# Replacements in a minibinder against a Vibrio DUF3293 protein

The target is a DUF3293 domain-containing protein from Vibrio.

Target sequence: MEISDELWRAYSDPYFRFEREVDYQRFAIVTAWNPASVWLSKLDNDKRNQHLAKEISHTCYCHVQVGNKDFSWIESSFAIPISPKQAIFIGRKYGQNTIYYIEGDQLFLLSCLAKQNRLSLGNWRRRCR

Starting binder sequence: SEELADKHNLTDSQRQALRRLIDALQAARTPEEVAAAFRRFGREVRSPIAQLVANDVLRRARSGEIGLTERQIEAMANWMRY

Here is the predicted structure of the unmutated complex.
Amino acid sequence: MEISDELWRAYSDPYFRFEREVDYQRFAIVTAWNPASVWLSKLDNDKRNQHLAKEISHTCYCHVQVGNKDFSWIESSFAIPISPKQAIFIGRKYGQNTIYYIEGDQLFLLSCLAKQNRLSLGNWRRRCR
Amino acid sequence: SEELADKHNLTDSQRQALRRLIDALQAARTPEEVAAAFRRFGREVRSPIAQLVANDVLRRARSGEIGLTERQIEAMANWMRY
Repeated sequence: MEISDELWRAYSDPYFRFEREVDYQRFAIVTAWNPASVWLSKLDNDKRNQHLAKEISHTCYCHVQVGNKDFSWIESSFAIPISPKQAIFIGRKYGQNTIYYIEGDQLFLLSCLAKQNRLSLGNWRRRCR
Repeated sequence: SEELADKHNLTDSQRQALRRLIDALQAARTPEEVAAAFRRFGREVRSPIAQLVANDVLRRARSGEIGLTERQIEAMANWMRY
């Protein structure tokens, strides 16, 4: 199963707004919004994120908005200091096509689908707003 | 409409989905009808593209380029934000 080229390109240029400064060395950015990239209402999406927040309530996390350059699309997300394997598991559980992973300064776009794709997006801090 | 579809490089099927969205919004009499129009659109086009297009529709409706009533605009904004 593959992510369409148009969706992959859209996810390949992310920008981030963190609610607070984070100093995690390794962390994922995951969301429960818009499973399978099907756009849901903000109300339905927030209910899904409440479920995810409960599941990760025993770990540190930070709220982060992921979007395009002017944030004309946005997904409310969580920055969570977990392994890539744990992050992909959560992404799959919540029906996500992709998740983001940060290791040191490096940002990666990771596929959650059966065909594993990984894309390096450079320094994640340059995408913070 | 056609300029919006070109701006977002929509496929032919996505252009048809956009036309259906605008027609349904213009005909909507209730917030529930607006919500149904958006749910259909979101299945046909998918996020993030659907969100980008819908935000542009809202912006053009607020400027008067796309003819929607204030109630329809408010229902759109609420569904997209709330």

All structures and binding effects here are model predictions, and experiments might show something different.

## Arg81 to Lys

Replacing the binder's Arg81 with Lys leaves predicted binding about the same. From this spot in the C-terminal loop, either positively charged side chain only grazes the target's Lys42. The starting sequence remains the working design.

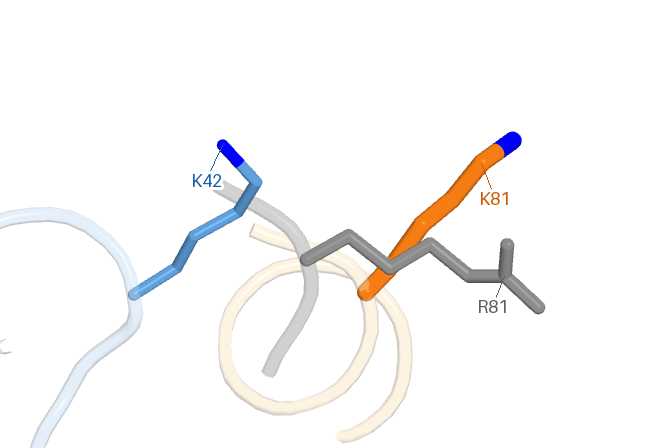
Arg81 to Lys beside target Lys42, with the old side chain gray, the new one orange and the target blue. Only one of the repeated predictions is pictured each time, with dashes for its possible hydrogen bonds; a bond that most other predictions lack is treated as absent in the text.

## Met80 to Leu and Arg81 to Gly

With Met80 to Leu and Arg81 to Gly, the binder is about as likely to bind as before, by the model. Met80, in helix 5, rests against the target's Trp39, while Arg81 hardly reaches the target. The variant cannot be placed reliably, so whether Leu keeps that contact is unknown. The pair is not kept.

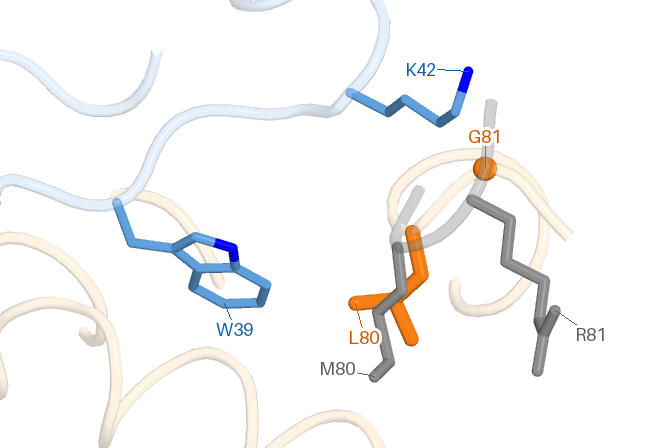
Met80 to Leu and Arg81 to Gly, with target Trp39 and Lys42.

## Gln14 to Phe

Gln14 to Phe, in helix 2, gives a poorer predicted binder. Gln14 has no consistent target contact in this design, and the variant's pose is uncertain, so the contacts do not explain the drop. Gln stays.

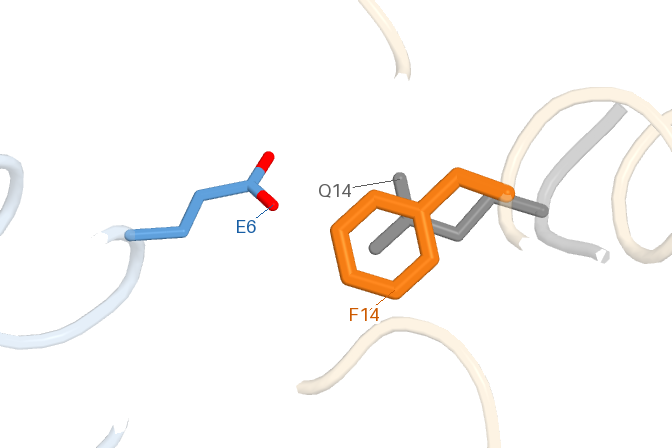
Gln14 to Phe, with target Glu6.

## Leu52 to Arg

Leu52 to Arg, in helix 4, makes a far better predicted binder. Leu lies against the target's Ser72 and Trp73, whereas Arg only brushes Asn68 and Ser72. The new contacts appear nearer the start of the helix. Binder Ser47 settles against target Ser37, trading a hydrogen bond to Asn34 for one to the Ser37 backbone, and binder Pro48 now reaches target Leu7.

One reading is that a flexible, charged side chain can turn toward water and let the helix seat better. This variant becomes the working design.

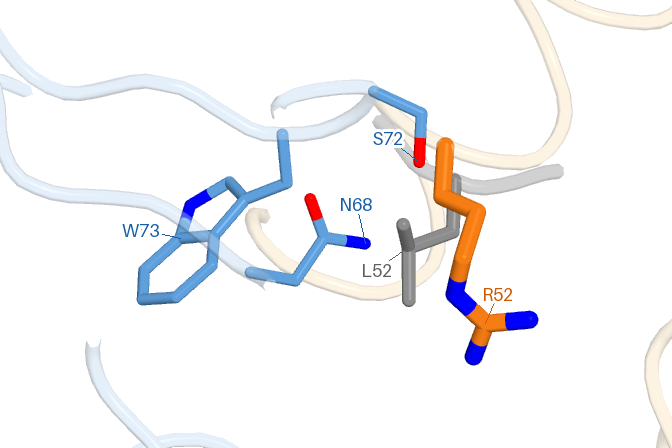
Leu52 to Arg, with target Asn68, Ser72 and Trp73.

## Arg81 to Lys, with Arg52 present

On the new working design, Arg81 to Lys makes no clear difference to predicted binding. Both residues again skim the target's Lys42, and the charge is unchanged. The replacement is set aside.

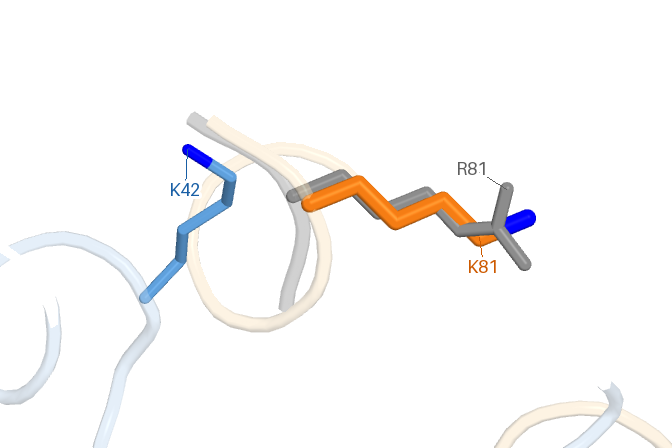
Arg81 to Lys, with target Lys42.

## Arg81 to Gly

Arg81 to Gly on its own makes the design more likely to bind, by the model. Contact with the target's Lys42 is marginal before and after, so it offers no direct explanation. Gly may help by removing a positive charge near that lysine, which Lys81 would retain, or by freeing the backbone. Gly81 joins Arg52 in the working design.

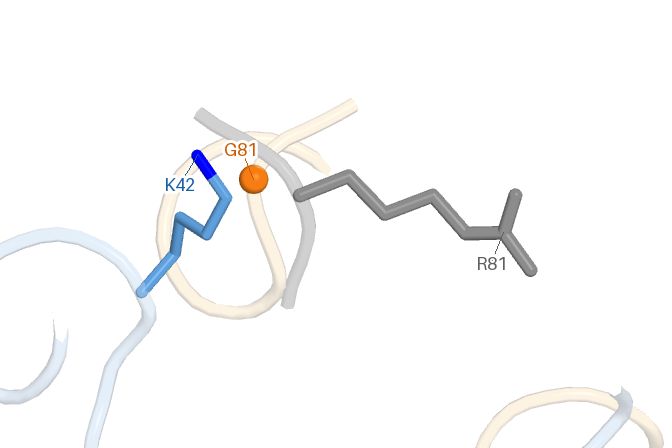
Arg81 to Gly, with target Lys42.

## Ala50 to Glu and Gln51 to Ser

Combining Ala50 to Glu with Gln51 to Ser in helix 4 yields a far poorer predicted binder. Both original residues touch the target's Trp39, and Gln51 also meets target Trp73 and hydrogen-bonds to the Ile74 backbone.

The variant has no dependable pose. Glu may crowd a charge against an aromatic ring, and Ser may be too short to span the two tryptophans, but their effects cannot be separated. Neither is kept.

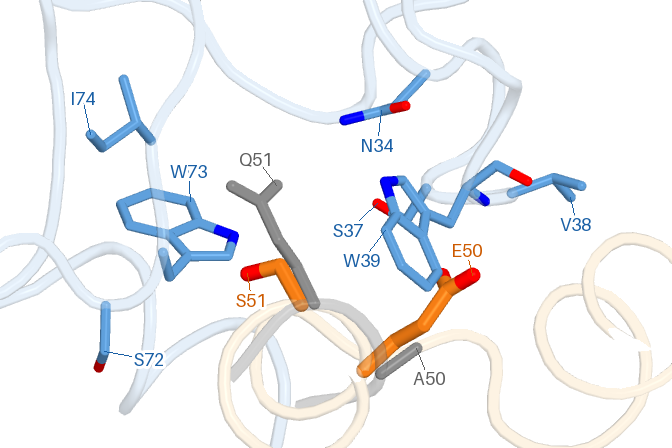
Ala50 to Glu and Gln51 to Ser laid onto the earlier design's pose, with target residues including Trp39, Trp73 and Ile74.

## Trp79 to Leu

The model finds the binder less likely to bind after Trp79 to Leu in helix 5. Trp covers the target's Trp39, Leu40 and Ser41, while Leu retains only the backbone hydrogen bond with Lys42. Elsewhere, binder Phe38 picks up target Leu40 and Ser41, and binder Gly42 gains a backbone hydrogen bond with target Trp39. These gains apparently do not make up for the large ring, and Trp79 stays.

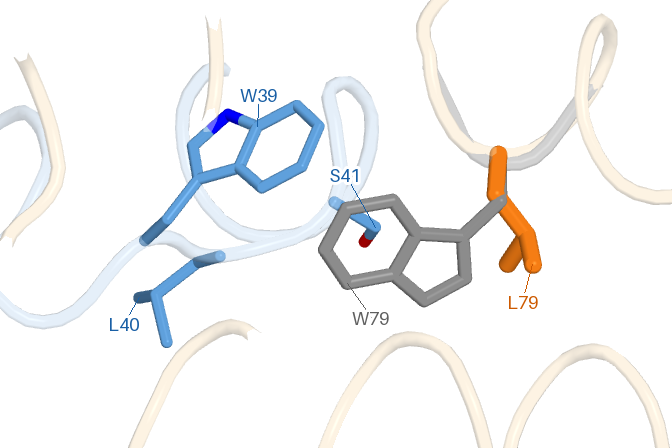
Trp79 to Leu, with target Trp39, Leu40 and Ser41.

## Trp79 to Lys

Trp79 to Lys produces a far poorer predicted binder. Lys makes only glancing contact with the target's Ser41 and Lys42, losing both the ring's packing and the backbone hydrogen bond. Binder Phe41 also comes away from target Trp39. The order of Trp, then Leu, then Lys suggests that this target loop favors a broad, nonpolar partner. The working design is unchanged.

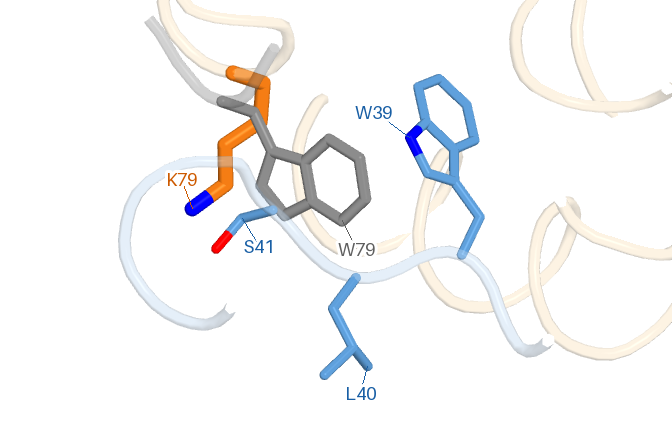
Trp79 to Lys, with target Trp39, Leu40 and Ser41.

## Gln14 to Arg and Pro48 to Trp

A variant carrying Gln14 to Arg and Pro48 to Trp is less likely to bind, by the model. In the working design, Gln14 hydrogen-bonds to the target's Glu6, and Arg turns this into a salt bridge. Pro48, early in helix 4, nestles among target Leu7, Ala10, Tyr11 and Trp73. Trp keeps these partners and adds Glu6 and Ser37.

The neighbors shift too. Binder Arg46 leaves target Leu7 for a salt bridge with Glu6, and binder Arg52 meets target Trp73, while binder Phe41 and Ile49 lose target Trp39 and Glu6, respectively. The bulky ring may disturb the surrounding fit, though neither replacement is tested alone. Both are dropped.

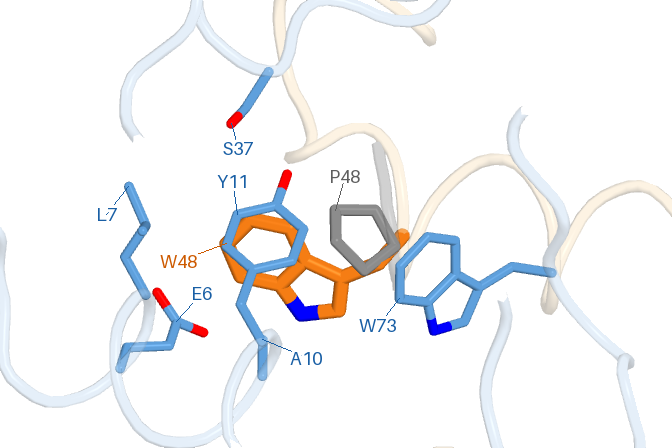
Pro48 to Trp, with target Glu6, Leu7, Ala10, Tyr11, Ser37 and Trp73.

## Pro48 to Lys

With Pro48 to Lys, the design is a poorer predicted binder. Lys keeps the target's Tyr11 and Trp73 and forms a salt bridge with Glu75, but gives up Leu7 and Ala10. Binder Gln14 and Ser47 lose their side-chain hydrogen bonds to the target, and binder Phe41 parts from target Trp39. Compact Pro seems to fit this largely nonpolar patch better than either larger residue, and it stays.

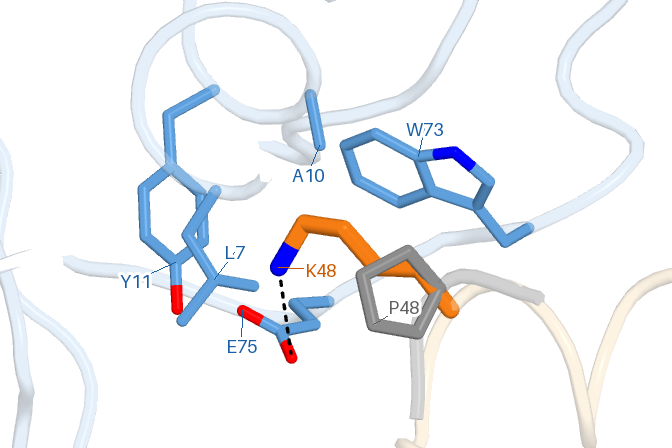
Pro48 to Lys, with target Leu7, Ala10, Tyr11, Trp73 and Glu75.

## Ser47 to Gln and Gln51 to Ile

Together, Ser47 to Gln and Gln51 to Ile make binding far less likely, by the model. Ser47 begins helix 4, tucked against the target's Asn34, Ser37 and Trp39, with both its backbone and its hydroxyl bonded to the Ser37 backbone. Gln may be too long for that space, and Ile cannot make Gln51's hydrogen bond to target Ile74. The model cannot settle on a pose, so these remain guesses. The pair is discarded.

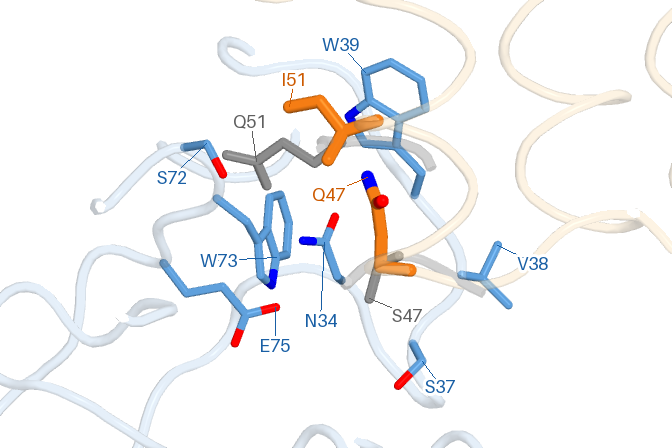
Ser47 to Gln and Gln51 to Ile, with target residues including Asn34, Ser37, Trp39 and Trp73.

## Ser47 to Gly and Gln51 to Val

Ser47 to Gly plus Gln51 to Val is a far poorer predicted binder. Gly holds only the backbone hydrogen bond with the target's Ser37. Val still touches target Trp39 and Trp73 but lacks the bond to Ile74. Binder Arg46 gains target Val38, yet it and Pro48 both lose target Leu7, and binder Phe41 loses target Trp39.

Losing the Ser hydroxyl could be responsible, as could placing a beta-branched residue in a helix. The working design keeps neither replacement.

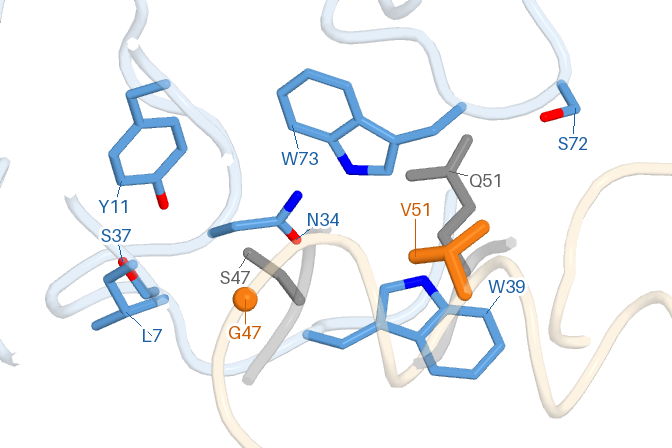
Ser47 to Gly and Gln51 to Val, with target residues including Leu7, Ser37, Trp39 and Trp73.

## Ala54 to Gly

Ala54 to Gly, in helix 4, is about as good a predicted binder as the working design. Ala's methyl group leans on the target's Trp39, and Gly scarcely reaches it, suggesting that this contact contributes little. Ala54 is retained.

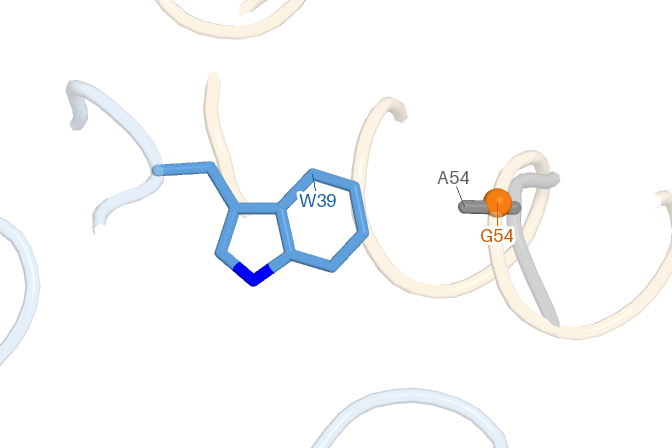
Ala54 to Gly, with target Trp39.

## Arg46 to Pro and Gln51 to Met

Pairing Arg46 to Pro with Gln51 to Met gives a better predicted binder. In the loop before helix 4, Pro keeps Arg's contact with the target's Leu7 but not its hydrogen bond to the Ala36 backbone. Met likewise stays against target Trp39 and Trp73 without the bond to Ile74. Binder Arg52 eases away from target Ser72.

Pro may stiffen the loop, and Met's unbranched, nonpolar chain may suit the aromatic rings, but neither can be credited alone. Both enter the working design.

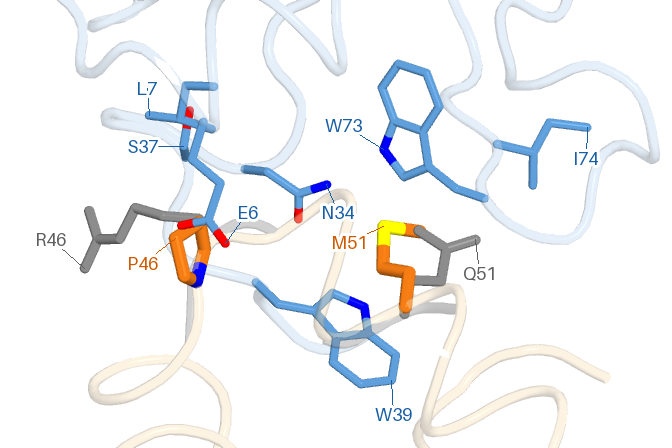
Arg46 to Pro and Gln51 to Met, with target residues including Leu7, Trp39, Trp73 and Ile74.

## Phe41 to Val and Arg52 to Asp

After Phe41 to Val and Arg52 to Asp, the design is less likely to bind, by the model. Phe41 reaches from helix 3 to the target's Trp39, whereas the shorter Val makes no lasting contact. Asp hydrogen-bonds to target Ser72, where Arg only skirts Asn68, Ser72 and Trp73. The lost ring, the reversed charge or both may outweigh that bond. Neither is carried forward.

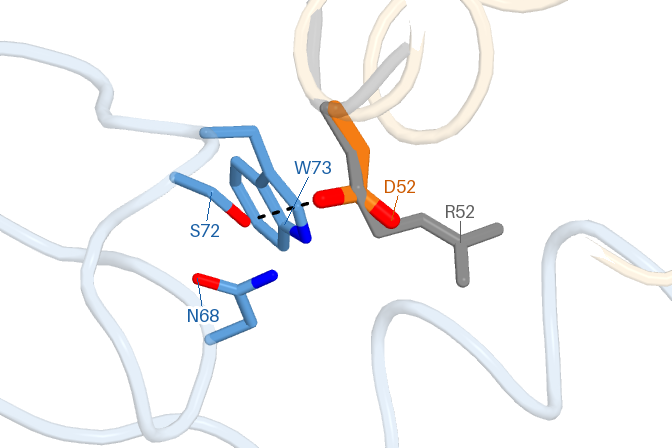
Arg52 to Asp, with target Asn68, Ser72 and Trp73.

## Phe38 to Trp

Phe38 to Trp, in helix 3, results in a poorer predicted binder. Either ring sits against the target's Trp39, but with Trp present, binder Ala50 loses its own contact there. The larger ring may crowd a site that several binder residues share. Phe38 stays.

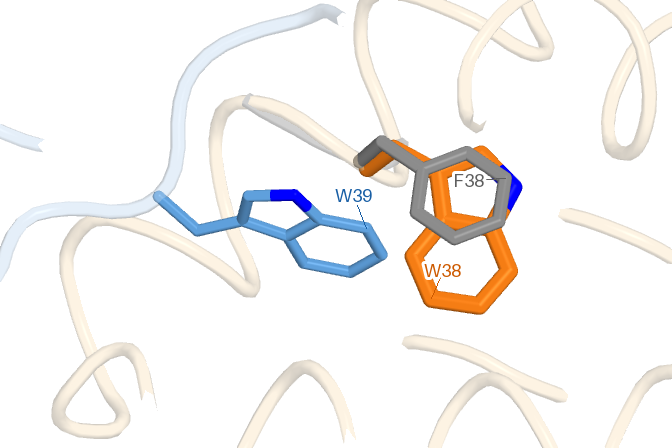
Phe38 to Trp, with target Trp39.

## The final design

The best design overall carries Arg46 to Pro, Gln51 to Met, Leu52 to Arg and Arg81 to Gly. It is a far better predicted binder than the start, with a confidently modelled interface.

Final binder sequence: SEELADKHNLTDSQRQALRRLIDALQAARTPEEVAAAFRRFGREVPSPIAMRVANDVLRRARSGEIGLTERQIEAMANWMGY

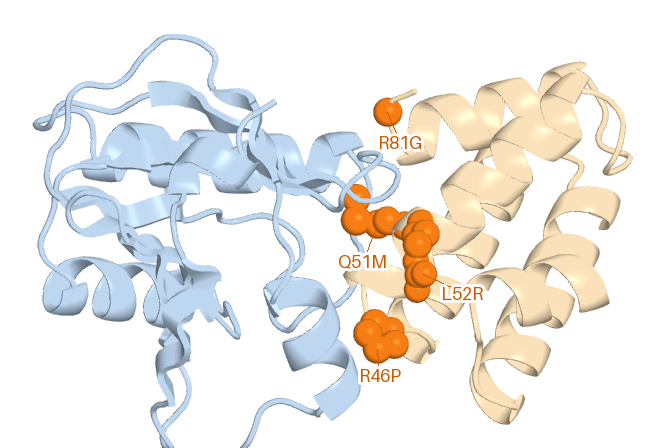
The final complex, with the target pale blue, the binder pale orange and side chains that differ from the start as orange spheres.

## What this target wants from a binder

The predictions favor a nonpolar cradle around the target's Trp39, built from binder Phe38, Phe41, Ala50, Met51, Trp79 and Met80, with Ala54 apparently dispensable. Position 79 does best with Trp's broad ring, while position 38 prefers Phe to Trp.

At the start of the binder's helix 4, they favor a small Ser47 bonded to the target's Ser37 backbone and a compact Pro48 against target Leu7, Ala10, Tyr11 and Trp73. Binder Pro46 and Met51 are favored as a pair. At the rim, Arg is preferred at binder position 52 and Gly at 81, although both hardly touch the target.

The predictions argue against Leu or Lys at 79, large residues at 48 and Phe at 14. They also disfavor the paired replacements that remove Ser47 or put a charge at 50 while placing a short or branched residue at 51. In these models, a new salt bridge or hydrogen bond does not rescue a variant that loses packing around the target's Trp39.